# Side-chain replacements in a nanobody against an ant COX assembly protein

The target was the COX assembly mitochondrial protein from ants (Formicidae), possibly a single domain of it. Every structure and binding outcome described here was predicted by computer rather than measured.

Target sequence: MKRFVLVYIFTVISGDPNDRSLRKVEKDVLIPKLMREITRAEKCANEVNDFNECCVNFGLRMIIKCRKENAQMKTCMEKWYYNDDFIKECTEQYLNERSEYRRTGIPKKGRNKRLETSL

Starting nanobody: QVQLVESGGGLVQAGGSLRLSCAASGLTFSPDIMGWFRQAPGKEREFVAAIDKSGITDYADSVKGRFTISRDNSKNTQYLQMNSLKPEDTAVYYCAAVRLFGGDYPGFDAYWGQGTQVTVSS

The predicted pose of the binder on its target:
């Protein structure tokens, strides 16, 4: 028997594939998580890569040497986080992925996995 | 809410020693990196020394062998022992505490002290 916490999470992502309503945890946690994943991997990929390379190059000195890369990455990610059209796009993607999961029982494991499976 | 307070700065003769301390208060986390930076008039703030949670250190070439950084994780306090001081070590010394983020939240947040003056007379 699943625990109350696991049952609650399962109840949120299970159900009617055609239902488009959102629970609070989906709005406040799951969709923002999807947004950050897409932003990091796609919208701000260059800024994230530049930051990561800078950190590898400078180690502990990154807090001075990588301030620009850190700021550029944070600014890029913040821009998309508050972008209303992007929020709508990610909400639609979330609902479509949830509908597919409810229909098939096959979960998604992040954005790159979805791109691979859509081919 | 987070405050970093430096102490131990002052005036010292060349060849002398100082020990800087930096205590962090208002933190709800243990810093991943603590460090010291310095800024002389008209120059950019430069790296002096840093230490992570496990005790791994890094030093600017100009201070290696003369300065030693340490930290007390239980007190969120770091120390910089400065030996064999030279007039070119004259600067405002800033302590820093750094929180690293990973996974979905890449980047870091840095917290800085107000600085303490170190003046090395010849």
């Amino acid at each position: 028997m699943k625990r109350f916490v696991l049952v609650y999470i399962f109840t949120v992502i299970s159900g009617d594939p055609n239902d488009r309503s959102l629970r609070k945890v989906e709005k406040d946690v799951l969709i923002p998580k999807l947004m950050r994943e897409i932003t990091r991997a796609e919208k701000c990929a260059n800024e994230v890569n530049d930051f990561n390379e800078c950190c590898v190059n400078f180690g502990l000195r990154m807090i001075i040497k990588c301030r620009k890369e850190n700021a550029q990455m944070k600014t890029c990610m913040e821009k998309w986080y508050y972008n209303d059209d992007f929020i709508k796009e990610c909400t639609e993607q979330y609902l479509n992925e949830r509908s597919e999961y409810r229909r098939t029982g096959i979960p998604k494991k992040g954005r790159n996995k979805r791109l691979e499976t859509s081919l | 809410q987070v405050q970093l307070v430096e102490s131990g700065g002052g005036l010292v003769q060349a060849g002398g020693s100082l020990r800087l301390s930096c205590a962090a208060s208002g933190l709800t986390f243990s810093p991943d990196i603590m460090g010291w930076f310095r800024q002389a008039p008209g120059k950019e703030r430069e790296f002096v020394a840093a230490i992570d949670k496990s005790g791994i250190t890094d030093y600017a070439d100009s201070v290696k062998g003369r300065f030693t950084i340490s930290r007390d994780n239980s007190k969120n306090t770091q120390y910089l022992q400065m030996n064999s001081l030279k007039p070119e070590d004259t600067a405002v010394y800033y302590c820093a505490a750094v929180r690293l983020f990973g996974g979905d939240y890449p980047g870091f947040d840095a917290y800085w002290g107000q600085g303490t003056q170190v003046t090395v007379s010849s």

Residues are numbered sequentially along each chain, not by an antibody scheme.

The starting design laid CDR1, CDR2 and part of its framework against the target stretch from Leu60 to Ile64, where binder Asp58 formed a salt bridge with target Arg61. CDR3 reached across the target's helices. Binder Phe108 sat among target Phe51, Met62, Ile63 and Asn70, while binder Pro106 rested on target Arg40, Met73 and Met77. Binder Asp104 and Asp109 paired with target Lys33 and Lys74, respectively. Each new design was made from, and compared with, the best so far, called the current lead.

Design 1. The replacements Asp52His + Tyr59Arg changed CDR2, where Asp52 had grazed target Leu60 and the backbone of Tyr59 had hydrogen-bonded to target Arg61. Predicted affinity rose, and this became the current lead. His52 packed against Leu60, while Arg59 kept the backbone bond. A largely neutral ring probably suits a leucine neighbour better than a carboxylate does, though this design alone could not separate the two replacements.

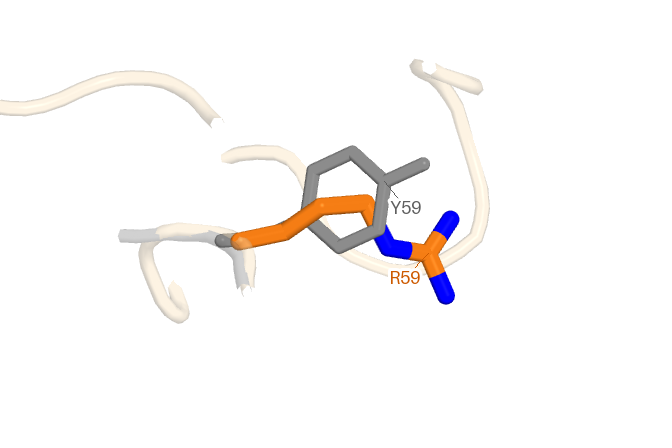
Tyr59Arg, with the old side chain gray and the new one orange; target residues, blue in close-ups, are too distant to appear here. Throughout, dashed lines are the polar contacts of just the one model drawn; the text goes by what most predictions agree on, which may be fewer bonds.

Design 2. Ile56Ala + Asp104Thr altered a CDR2 residue that skimmed target Leu60 and a CDR3 aspartate that bridged to target Lys33, touched Arg36 and lay near the like-charged Glu37. Predicted affinity fell, so the lead was kept. Ala56 still skimmed Leu60, and Thr104 touched Glu37 but made no salt bridge. Losing the charge pair may have cost more than relieving the repulsion returned.

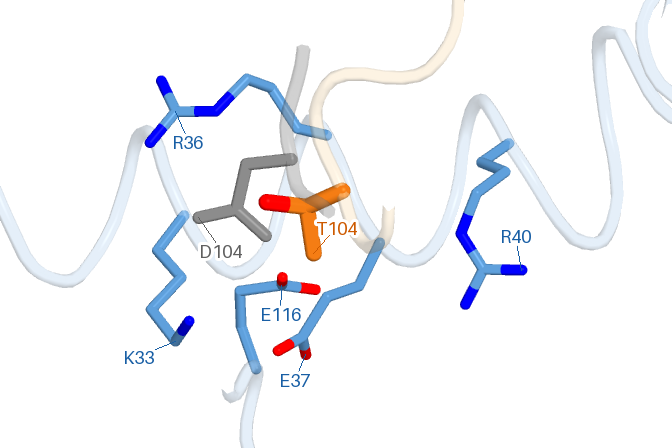
Asp104Thr beside target Lys33, Arg36, Glu37 and Arg40.

Design 3. Phe108His replaced the CDR3 ring that, in the current lead, contacted target Phe51, Met62, Ile63, Cys66, Arg67 and Asn70, with backbone hydrogen bonds to Asn70 and Lys74. The result was a large fall in predicted affinity, and the design was dropped. No reliable bound arrangement emerged. Histidine is smaller and more polar than phenylalanine, and probably a poor match for this largely hydrophobic pocket.

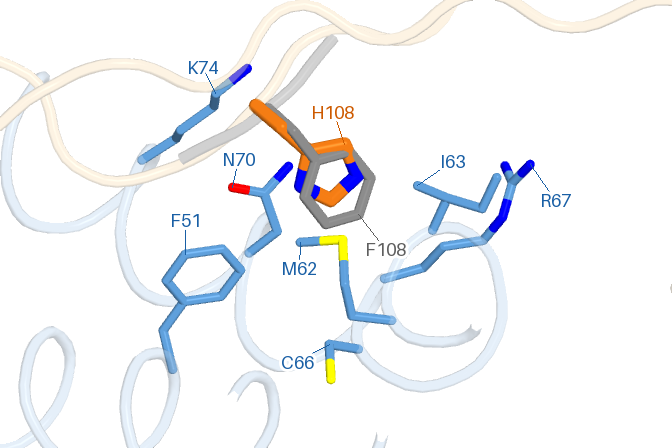
Phe108His among target Phe51, Met62, Ile63, Cys66 and Asn70.

Design 4. Gly103Asp + Pro106Trp changed two CDR3 residues. The glycine backbone had bonded to target Arg40, and the proline had lain against target Arg40, Met73 and Met77. Predicted affinity fell steeply, leaving the lead in place. The nanobody could not be placed with confidence. Glycine permits unusual backbone angles and proline restricts them, so either replacement could have distorted the loop.

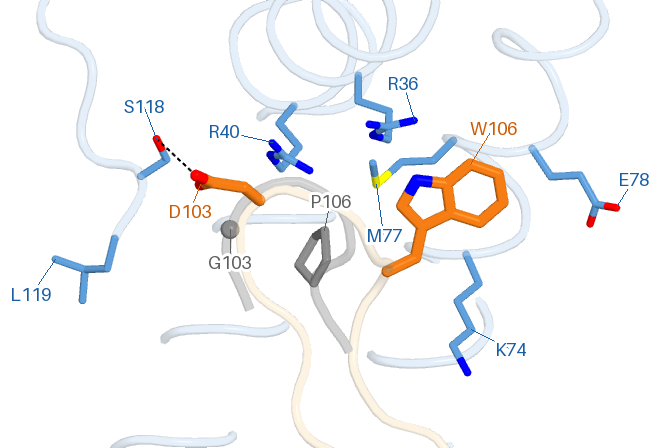
Gly103Asp + Pro106Trp with target Arg36, Arg40, Lys74 and Met77.

Design 5. In Asp58Gln + Pro106Tyr, the CDR2 aspartate had touched target Leu60 and paired with Arg61, while the proline had rested on target Arg40 and the two methionines. This design was rejected after a sharp fall in predicted affinity. Gln58 traded the salt bridge for hydrogen bonds to the backbone of Leu60 and Arg61, and Tyr106 retained only Arg40. Binder Arg59 and Gly103 also lost their backbone bonds. Both the missing charge pair and the lost methionine packing plausibly contributed.

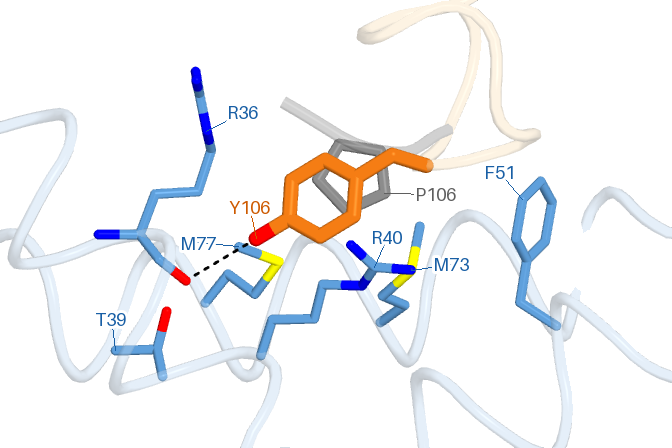
Pro106Tyr with target Arg36, Arg40, Met73 and Met77.

Design 6. His52Gln + Asp58Ile replaced two CDR2 residues that lay against target Leu60, with Asp58 also bridging to target Arg61. Predicted affinity fell, and neither replacement was kept. Gln52 found no lasting contact, Ile58 touched only Leu60, and binder Arg59 lost its bond to Arg61. Hydrophobic contact at position 58 seemed a poor substitute for the charge, although losing His52 may also have mattered.

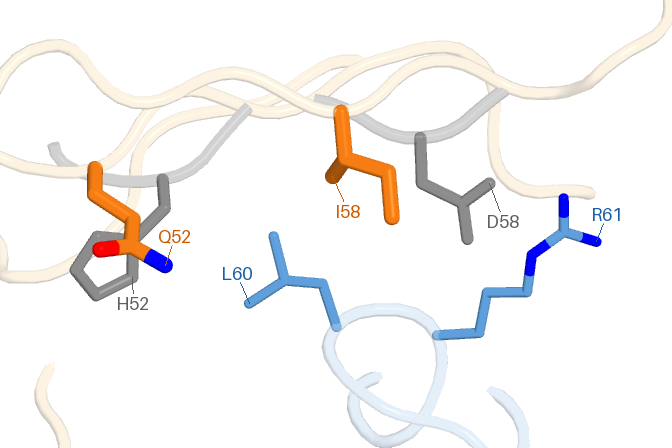
His52Gln + Asp58Ile next to target Leu60 and Arg61.

Design 7. Leu100Lys + Tyr105Trp modified CDR3, where the leucine had touched target Met62 and the tyrosine had both packed against and hydrogen-bonded to target Arg36. A rise in predicted affinity made this the current lead. Lys100 stayed on Met62. Trp105 gave up the hydrogen bond but spread across target Arg36, Met77 and Tyr81, and binder Ala110 and Trp112 gained contact with target Ile63, while a few contacts elsewhere lapsed. The broader indole ring offers a likely explanation, but it was never tested alone.

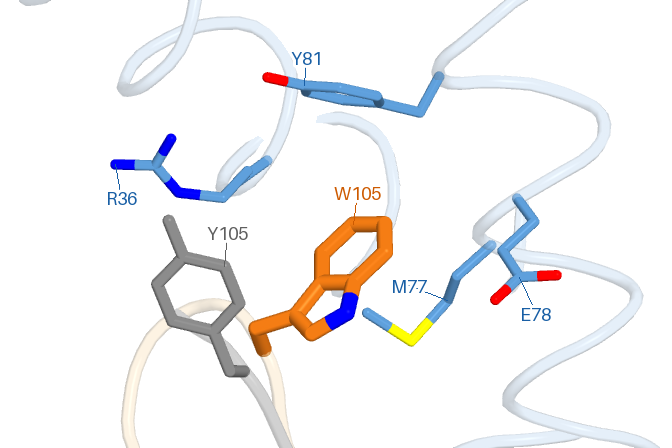
Tyr105Trp with target Arg36, Met77, Glu78 and Tyr81.

Design 8. Phe108Ala was made at the ring surrounded by target Phe51, Met62, Ile63, Cys66 and Asn70. Predicted affinity fell far below that of the lead, which was retained. Ala108 preserved the backbone bonds to target Asn70 and Lys74 but none of the packing. This single replacement suggested that the position's value depended heavily on a side chain filling the pocket.

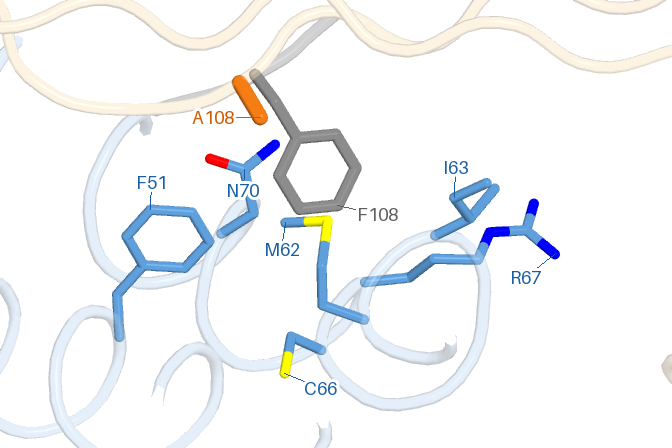
Phe108Ala among target Phe51, Met62, Ile63, Cys66 and Asn70.

Design 9. Phe108Tyr + Ala110Phe added a hydroxyl to that same ring and enlarged a CDR3 alanine that had touched target Ile63. The pair lowered predicted affinity greatly and was discarded. Tyr108 packed only against target Phe51 and Met62 and lost the backbone bond to Lys74, while Phe110 covered target Met62, Ile63, Arg67 and Asn70. The two rings may have competed for one surface, or the hydroxyl may have fitted poorly.

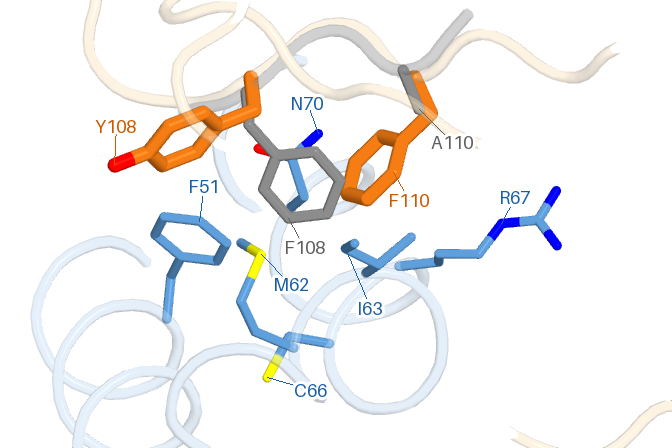
Phe108Tyr + Ala110Phe with target Phe51, Met62, Ile63, Arg67 and Asn70.

Design 10. Ala50Pro + Gly107Ala changed a CDR2 alanine resting on target Leu60 and a CDR3 glycine in faint contact with target Phe51, Asn70 and Met73. Predicted affinity fell heavily, and the lead stood. With no dependable model of the complex, the cause stayed uncertain. A methyl group at position 107 might crowd the target or bend the loop, and proline might strain the strand at position 50.

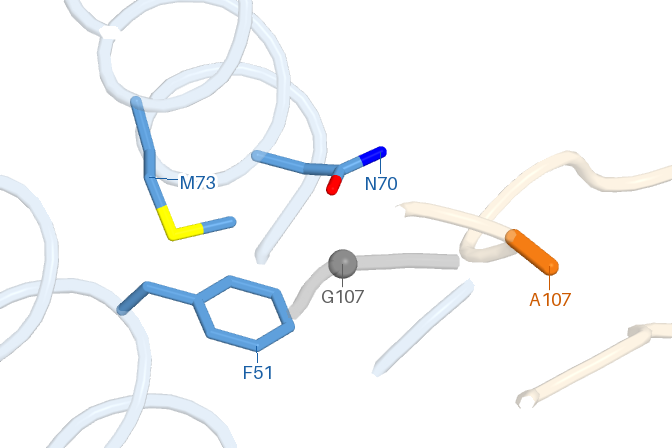
Gly107Ala, overlaid on the earlier design's pose, near target Phe51, Asn70 and Met73.

Design 11. Ala50Gln + Phe108His involved the alanine beside target Leu60 and the ring in the pocket around target Phe51 and Met62. The fall in predicted affinity was large, and the design was set aside. Its binding geometry was unresolved. Since His108 had done similar damage alone, it probably sufficed here, and little could be learned about Gln50.

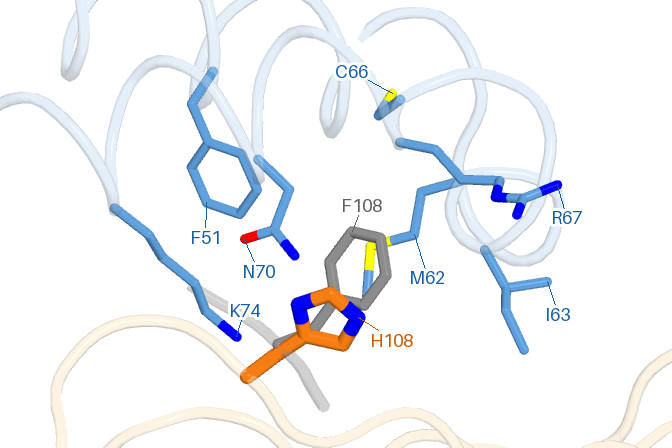
Phe108His, overlaid on the earlier design's pose, with target Phe51, Met62, Ile63 and Asn70.

Design 12. Val98Leu lengthened a CDR3 side chain that had touched target Ile63. Predicted affinity rose, and the design took over as the current lead. Leu98 reached target Met62 as well as Ile63, and binder Lys100 gained contact with target Phe51 and Cys55. One extra carbon apparently filled spare room on a hydrophobic surface and may have helped the nearby lysine settle.

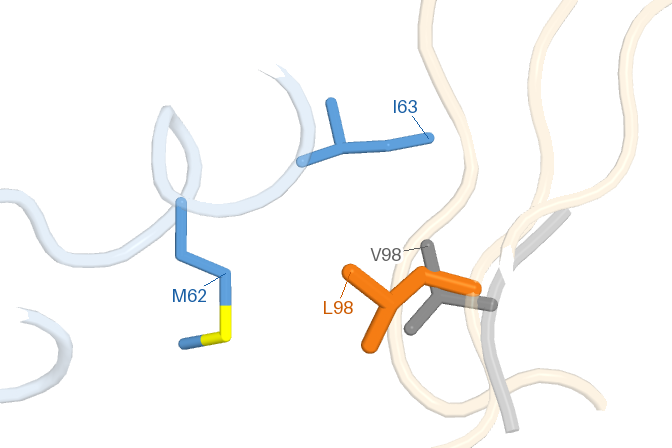
Val98Leu beside target Met62 and Ile63.

Design 13. Ile33Leu + Gly103Leu replaced a CDR1 residue lying on target Leu60 and Met62 and the CDR3 glycine, which by then only brushed target Arg40. The lead was unchanged, because predicted affinity fell. Leu33 kept both partners and Leu103 made a backbone bond to Arg40, though binder Lys100 lost target Phe51. These contacts did not clearly explain the result.

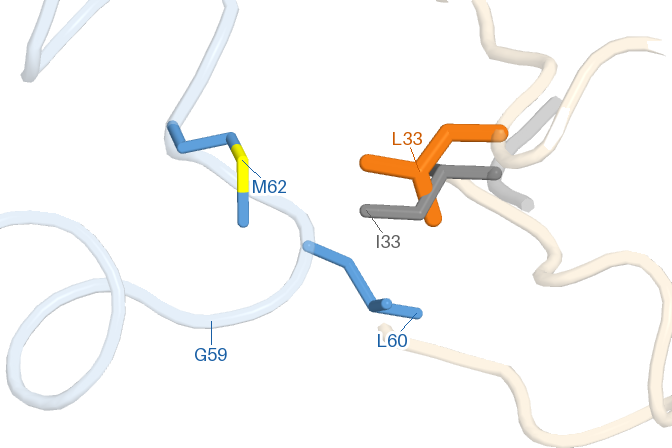
Ile33Leu with target Gly59, Leu60 and Met62.

Design 14. Arg59Tyr restored the original residue at a CDR2 position whose backbone bonded to target Arg61. Predicted affinity held about level, and the lead kept Arg59. Tyr59 made the same bond, as expected of an interaction that uses no binder side chain. By inference, the gain in design 1 came mainly from His52.

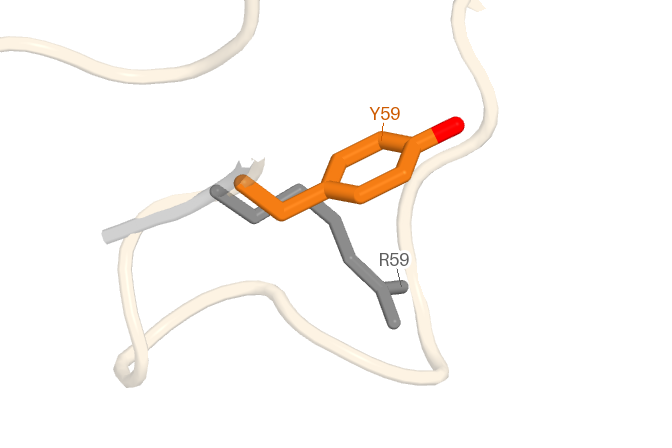
Arg59Tyr, with no target residue near enough to be drawn.

Design 15. Ala50Pro + Lys100Arg changed the alanine on target Leu60 and the lysine lying along target Phe51, Cys55 and Met62. Predicted affinity fell, and the pair was not adopted. Pro50 still touched Leu60, but binder Asp58 no longer did, and Arg100 lacked the Phe51 contact. Either loss could have been responsible. Because Pro50 allowed a defined complex here, Gly107Ala became the likelier cause of the larger fall in design 10.

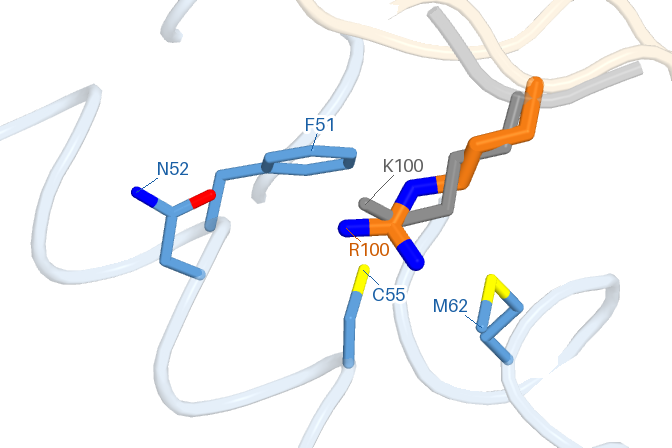
Lys100Arg with target Phe51, Asn52, Cys55 and Met62.

The best overall was design 12, carrying Asp52His + Tyr59Arg + Val98Leu + Leu100Lys + Tyr105Trp. Its predicted affinity was far above that of the start, and its interface was modelled with confidence.

Final nanobody: QVQLVESGGGLVQAGGSLRLSCAASGLTFSPDIMGWFRQAPGKEREFVAAIHKSGITDRADSVKGRFTISRDNSKNTQYLQMNSLKPEDTAVYYCAALRKFGGDWPGFDAYWGQGTQVTVSS

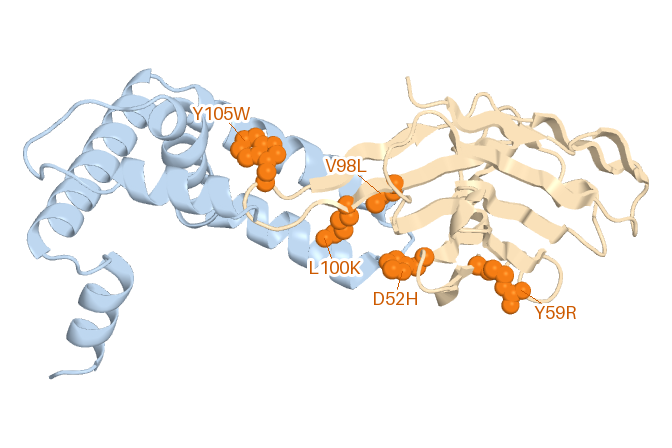
The whole final complex, with the target pale blue, the binder pale orange and side chains that differ from the start as orange spheres.

The predictions favor a binder that anchors CDR3 with phenylalanine at position 108, in the pocket formed by target Phe51, Met62, Ile63, Cys66 and Asn70. Around it they favor wider nonpolar contact: binder Leu98 on target Met62 and Ile63, Pro106 on target Met73 and Met77, and probably His52 on target Leu60. Binder Trp105 and Lys100 were favored as a pair, supplying a broad ring and a long chain for packing. Aspartates at binder positions 58, 104 and 109 complement target Arg61, Lys33 and Arg36, and Lys74, although position 109 was never varied. Position 59 accepted arginine or tyrosine.

The clearest things to avoid are small or polar residues at binder position 108. With less certainty, since the replacements came in pairs, the predictions also disfavor large aromatics at 106, tyrosine at 108 together with phenylalanine at 110, side chains on Gly103 or Gly107, and removal of the negative charges at 58 and 104.